Mutations in a nanobody designed against a Ruthgordonvirinae helix-turn-helix protein

The target was a helix-turn-helix DNA-binding domain protein from Ruthgordonvirinae, possibly represented here by a single domain. The binder was a 113-residue nanobody. Both chains are numbered sequentially, without an antibody numbering scheme.

Target sequence: MIETATLRIDYDEVRKAMKRNGIRSVQTLADDWIGVSLSTLNRQLCGREAPTHAVIAGLVSRLGIRYDRLLVLHDDAVPPASSKKTRTVAA

Starting nanobody: QVQLQESGGGLVQAGGSLRLSCAASGNIDAFGVMGWYRQAPGKEREFVAAILIDGITEYADSVKGRFTISRDNAKNTVYLQMNSLKPEDTAVYYCASNQGRYWGQGTQVTVSS

Folding the sequences together gives this model.
Amino acid sequence: MIETATLRIDYDEVRKAMKRNGIRSVQTLADDWIGVSLSTLNRQLCGREAPTHAVIAGLVSRLGIRYDRLLVLHDDAVPPASSKKTRTVAA
Amino acid sequence: QVQLQESGGGLVQAGGSLRLSCAASGNIDAFGVMGWYRQAPGKEREFVAAILIDGITEYADSVKGRFTISRDNAKNTVYLQMNSLKPEDTAVYYCASNQGRYWGQGTQVTVSS
């Protein structure tokens, strides 16, 4: 069995693209640009649900977001990499 | 660059409460979604809760009704109020921005029965 990474959406890149395209709400994005329900898009933008092919394709093609800026790669089997050493690991 | 610092973890008896905090610093455009994930030993990291800058919240089914996420945009801080804690909630809790483009170091929550 191959453990595979999952893709997630960087919502801040989506927000930048919405601003560039004059899209004032996630509802308008869902309804008029992507063609999915608002609840579906919210779950994918917040990370509760992995993004669908339709949402990724719509964001890349219609809002002009580069896929390498849009997508975050998760490997949920391993702990995240350590950030800066401002925290002492408890013994 | 975005830095995330969790606090508020600890040991608590089942049925108890804890409040986690995550202070974020760095590029203001990196805070459109802030959230919490957790990872128990030997398990995959799982989604717990997220809050978007416009106030929309989402929760994993296992924590709905017990956990509440909130944010203070002036302080760039996200909170997770955890009530009615169960031993199954024992995990390292990670704060995340942009669905895990940026992670904190984690804070241990241990719920004893």
């Amino acid at each position: 069995m191959i453990e595979t990474a999952t893709l997630r959406i960087d919502y801040d890149e989506v927000r930048k693209a919405m601003k560039r395209n004059g899209i004032r709400s996630v509802q308008t994005l869902a309804d008029d640009w992507i063609g999915v329900s608002l609840s579906t898009l919210n779950r994918q933008l917040c990370g509760r649900e992995a993004p669908t092919h339709a949402v990724i394709a719509g964001l890349v093609s219609r809002l002009g977001i580069r896929y390498d800026r849009l997508l975050v790669l998760h490997d949920d089997a391993v702990p995240p990499a350590s950030s800066k050493k401002t925290r002492t690991v408890a013994a | 660059q975005v830095q995330l610092q969790e606090s508020g973890g600890g040991l608590v008896q089942a049925g108890g409460s804890l409040r986690l905090s995550c202070a974020a610093s760095g590029n203001i455009d990196a805070f459109g979604v802030m959230g919490w994930y957790r990872q128990a030993p030997g398990k995959e990291r799982e989604f717990v809760a997220a809050i978007l800058i416009d106030g929309i919240t989402e929760y994993a089914d296992s924590v709905k009704g017990r956990f509440t996420i909130s944010r203070d945009n002036a302080k760039n801080t996200v909170y997770l109020q955890m009530n009615s804690l169960k031993p199954e909630d024992t995990a390292v809790y990670y704060c995340a921005s942009n669905q895990g483009r940026y992670w904190g170091q984690g804070t241990q929550v241990t719920v004893s029965s």

The site on the target comprised the strand and helix from R8 to R15, a helix and loop from N42 to R48, and the stretch from R69 to P80. All structures were modelled, and the effects on binding are estimates that no experiment has checked. Each mutant was built on the running best, initially the starting nanobody, and compared with it.

1. R101P, in CDR3, was predicted to destabilize the complex. The arginine had formed a salt bridge with target D10, packed against V72 and hydrogen-bonded to the backbone of R69 and L71. Proline, which has neither charge nor a hydrogen-bond donor, made no persistent contact. Losing these links probably explained the decline, and the mutation was dropped.

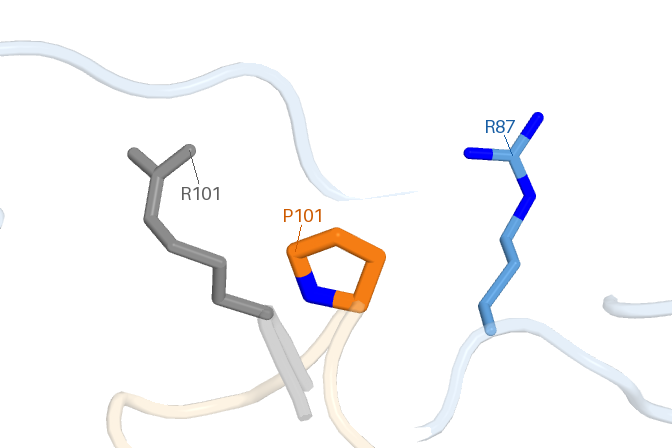
R101P near target R87, with the old binder overlaid on the new pose; in the close-ups, old side chains are gray, new ones orange and target residues blue. Throughout, dashed lines are the polar contacts of just the one model drawn; only those that persist from model to model count as bonds in the text.

2. G32Q in CDR1 with N98M in CDR3 came out behind in the prediction. Both original residues had hydrogen-bonded to target D12, the glycine through its backbone. Q32 instead packed on D12 and bonded to R15, while M98 lay against C46 and G47 in a shifted pose. The lost bonds to D12 may have mattered, but the two mutations could not be judged separately.

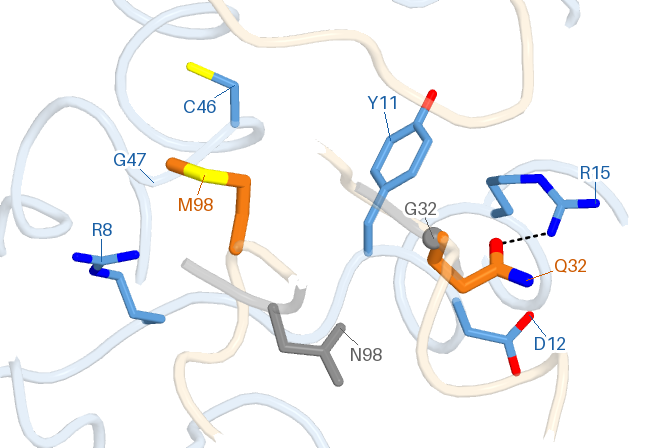
G32Q and N98M with target R8, D12, R15, C46 and G47, the old binder overlaid on the new pose.

3. With Q99G, in CDR3, the modelled interaction got stronger. The glutamine had reached among target R8, I9, C46 and G47, hydrogen-bonding to the backbone of I9, Q44, L45 and G47. Glycine kept only the main-chain bond to H74, but binder Y37 gained a bond to the G47 backbone and binder F47 met C46. Removing a crowded side chain may have let the framework settle more comfortably. This mutant became the running best.

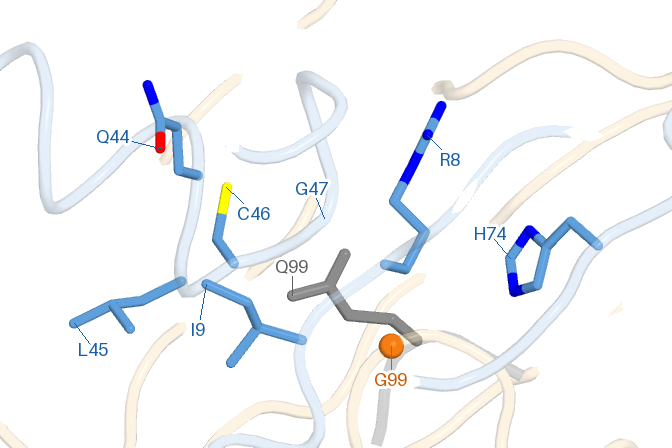
Q99G with target R8, I9, Q44, L45, C46, G47 and H74.

4. V33L, in CDR1, was predicted to be neutral. Like valine, leucine packed against target Y11 and C46, so this hydrophobic patch apparently accepted either. Binder E58 regained packing on target R48, while the new contacts of binder Y37 and F47 disappeared. The running best was unchanged.

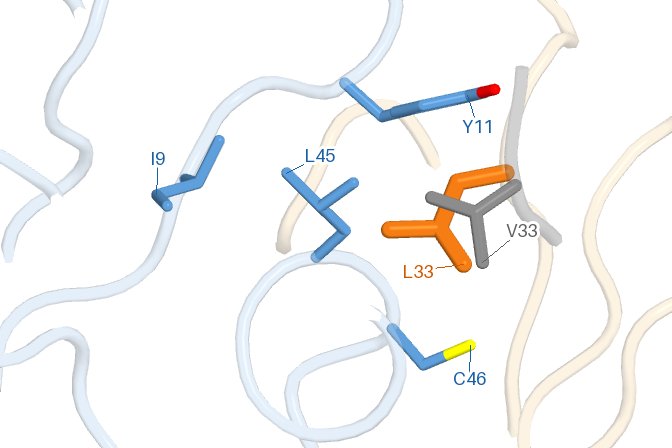
V33L with target I9, Y11, L45 and C46.

5. V33F came out far behind in the prediction. Phenylalanine still touched target Y11 and C46, but binder G32 and N98 lost their hydrogen bonds to D12, and binder I56 left N42. The rigid ring was probably too bulky for the patch and disturbed the surrounding loops.

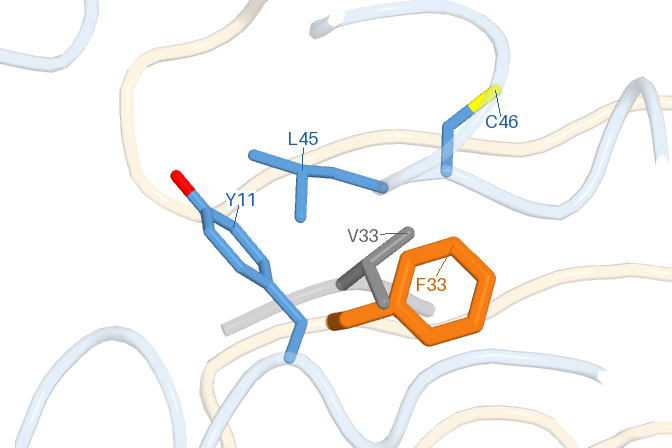
V33F with target Y11, L45 and C46.

6. G100Q with R101Y, both in CDR3, was predicted to be strongly deleterious. Where glycine had only grazed target V72 and H74, Q100 packed on H74 and hydrogen-bonded to it. Y101 kept the V72 contact but lost the D10 salt bridge and the bond to the R69 backbone, and the pose moved. Given mutant 1, losing the arginine was a likely contributor.

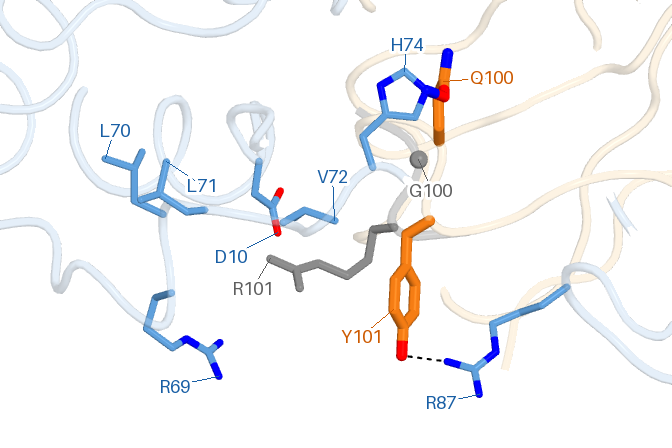
G100Q and R101Y with target D10, R69, V72 and H74.

7. For G32Y with G99T, the modelled interaction got weaker. Y32 traded the backbone bond to target D12 for packing on Y11, D12 and R15. T99 kept the H74 bond, packed on R8 and I9, and bonded to the I9 backbone. Meanwhile, binder I53 left R15 and N98 lost its bond to D12. Filling the space at the two glycines seemed to displace useful neighbouring contacts, though either mutation could have been responsible.

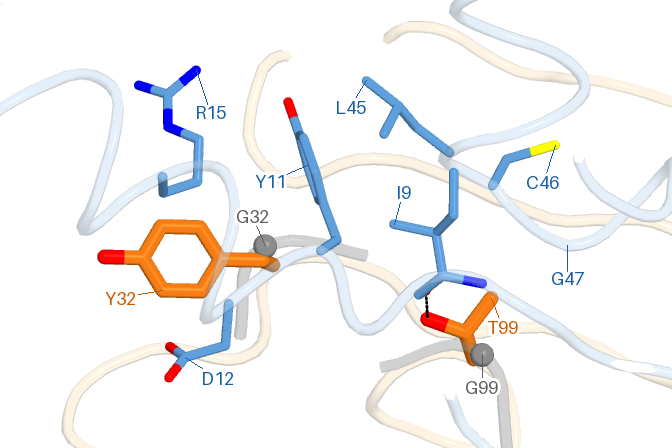
G32Y and G99T with target I9, Y11, D12 and R15.

8. A50W in CDR2 with G99W was predicted to destabilize the complex severely. Alanine had rested on target C46 and glycine had bonded to H74. The mutant could not be placed reliably, so its contacts were unknown. Two tryptophans plausibly exceeded the room available.

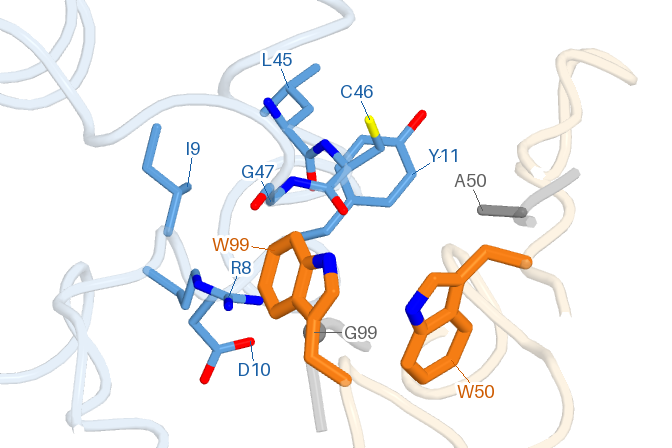
A50W and G99W with target R8, I9, Y11, L45, C46 and G47.

9. Y102F, in CDR3, left the prediction essentially unchanged. Tyrosine had no lasting contact with the target, and phenylalanine picked up only S83, at the edge of the site. The hydroxyl appeared dispensable, but the mutation was not kept.

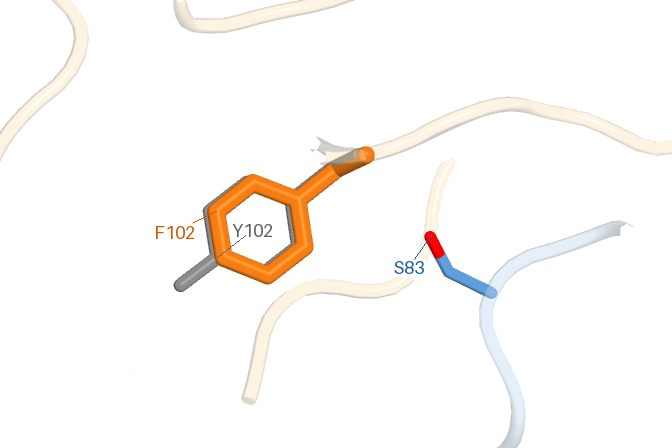
Y102F with target S83.

10. N98G was predicted to be neutral. Asparagine had packed on target D10 and D12 and hydrogen-bonded to D12, whereas glycine merely brushed these residues and V72. The side chain evidently contributed little overall, perhaps because water can satisfy such polar groups equally well. N98 was retained.

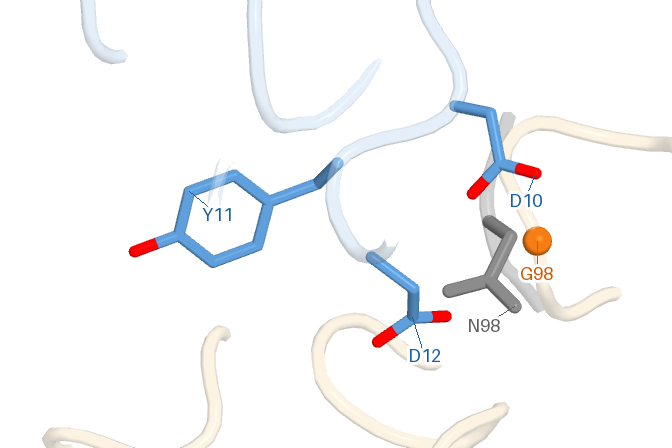
N98G with target D10, Y11 and D12.

11. I53E, in CDR2, came out level in the prediction. Isoleucine had packed on target R15; glutamate added a salt bridge to it and both packed on and hydrogen-bonded to Y11. Binder L52, however, lost its packing on Y11. That loss and the cost of desolvating a charge may have offset the gains, and the running best stood.

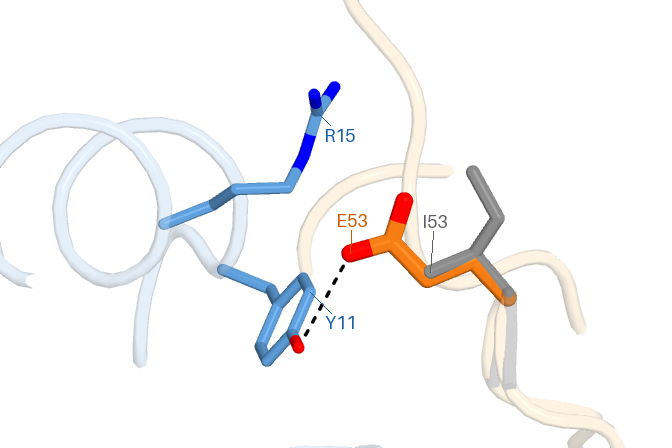
I53E with target Y11 and R15.

12. With A50Y and N98Y together, the modelled interaction got much weaker. The original residues had contacted target C46 and the D10/D12 pair, respectively, and no dependable binding arrangement emerged with the tyrosines. As in mutant 8, an aromatic at position 50 may have crowded C46, although it was never tested alone.

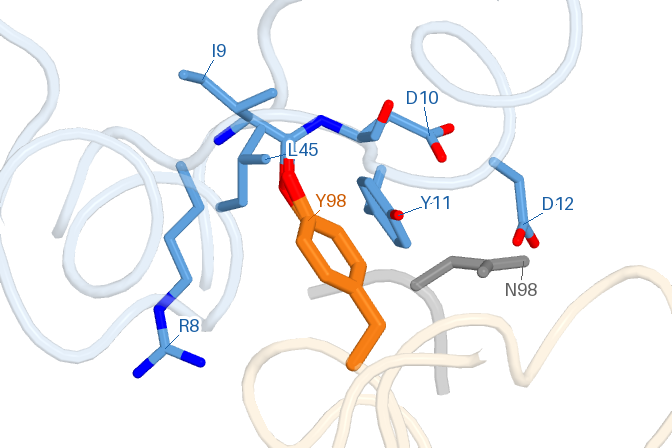
N98Y, from the A50Y/N98Y mutant, with target I9, D10, Y11 and D12.

13. G32R with N98L was predicted to be highly deleterious. Both replaced residues had hydrogen-bonded to target D12. Arginine could in principle pair with that aspartate, but it also brings positive charge near R15, and leucine has no polar group to offer. The pose was too uncertain to test these explanations.

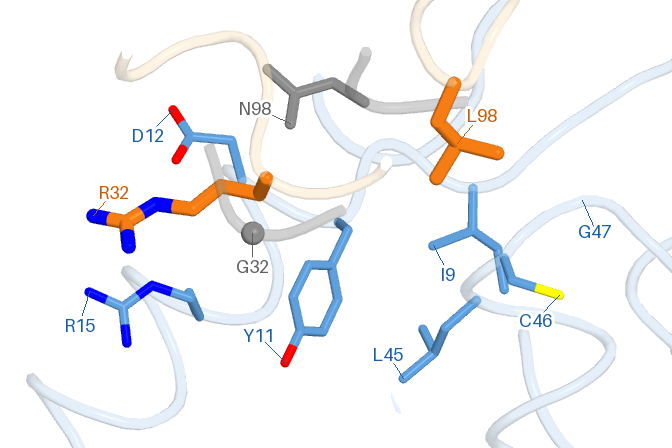
G32R and N98L with target Y11, D12, R15 and C46.

14. L52E in CDR2 with G99L came out far behind in the prediction. L52 had covered target Y11 and C46, and G99 had bonded to H74. The model found no convincing placement for the mutant. A charge on the hydrophobic patch, renewed bulk at position 99, or both could have been the cause.

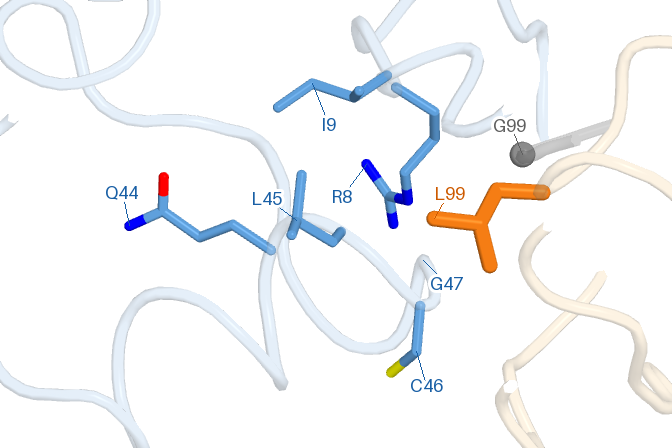
G99L, from the L52E/G99L mutant overlaid on the earlier pose, with target R8, I9, L45, C46 and G47.

15. V33L with I56T, in CDR1 and CDR2, was predicted to stabilize the complex. L33 still packed on target Y11 and C46, and T56 on N42. Binder E44 and E58 gained packing on T4 and R48, while Y37 and F47 lost the contacts gained in mutant 3 and N98 lost its bond to D12. Since V33L alone had been neutral, the benefit probably came from I56T or the combination. Threonine may better suit the polar N42, though the contacts showed no clear cause. Both mutations entered the running best.

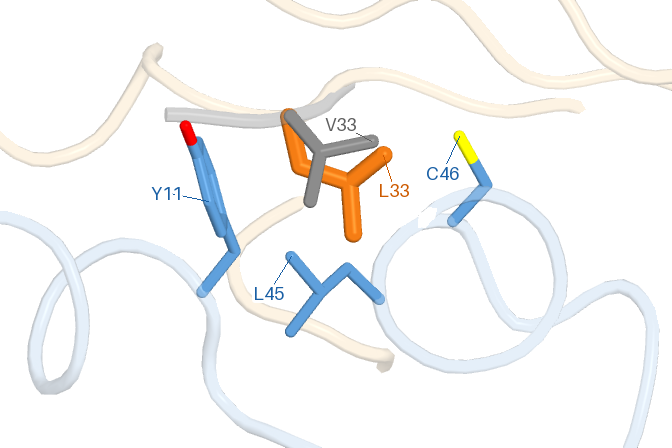
V33L, from the V33L/I56T mutant, with target Y11, L45 and C46.

16. I53Y with Y59L, both in CDR2, was predicted to destabilize the complex greatly. I53 had packed on target R15, and Y59 had bonded to R48 through its backbone, which leucine could also have done. No trustworthy pose was obtained, and the earlier contacts did not explain the decline.

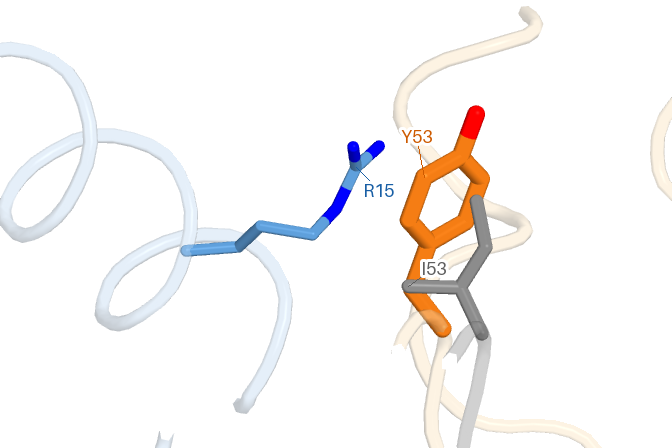
I53Y, from the I53Y/Y59L mutant, with target R15.

17. G99F made the modelled interaction much weaker. Phenylalanine kept the backbone bond to target H74 and packed on R8, C46, G47 and H74. However, the pose shifted, and binder Q39 lost its bonds to the backbone of D76 and A77. This single mutation supported the inference that bulk at position 99 unseats the framework, even while adding local contacts.

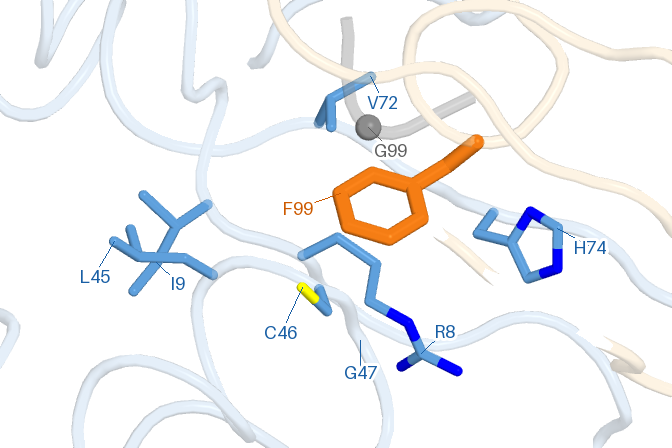
G99F with target R8, C46, G47 and H74.

The best design overall was mutant 15, carrying V33L, I56T and Q99G. It came out far ahead of the starting nanobody in the prediction, with a confidently modelled interface.

Final nanobody: QVQLQESGGGLVQAGGSLRLSCAASGNIDAFGLMGWYRQAPGKEREFVAAILIDGTTEYADSVKGRFTISRDNAKNTVYLQMNSLKPEDTAVYYCASNGGRYWGQGTQVTVSS

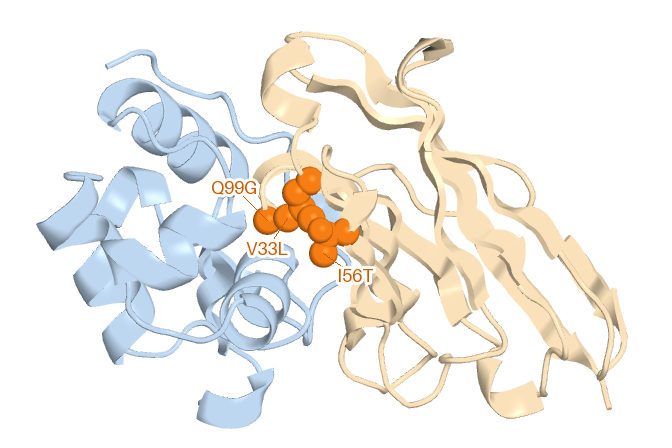
The final complex, with the target pale blue, the binder pale orange and side chains that differ from the start as orange spheres.

For this target, the predictions favored glycine at binder position 99, keeping the backbone bond to target H74, and arginine at 101, paired with D10. The Y11/C46 patch suited modest hydrophobic side chains: valine or leucine at 33, alongside A50 and L52. Threonine at 56, facing N42, was favored in combination with L33. G32 kept its backbone bond to D12, and every mutant that enlarged it fell behind, though always with a second mutation. The final model also relied on untested positions, with binder E58 and D61 pairing with target R48, and binder Q39, R45 and W103 holding the stretch from H74 to P80. The predictions disfavored phenylalanine at 33 or 99 and the loss of R101 and, less certainly, aromatics at 50 or a charge at 52. Extra contacts were no guarantee of a predicted gain, particularly when they displaced existing ones.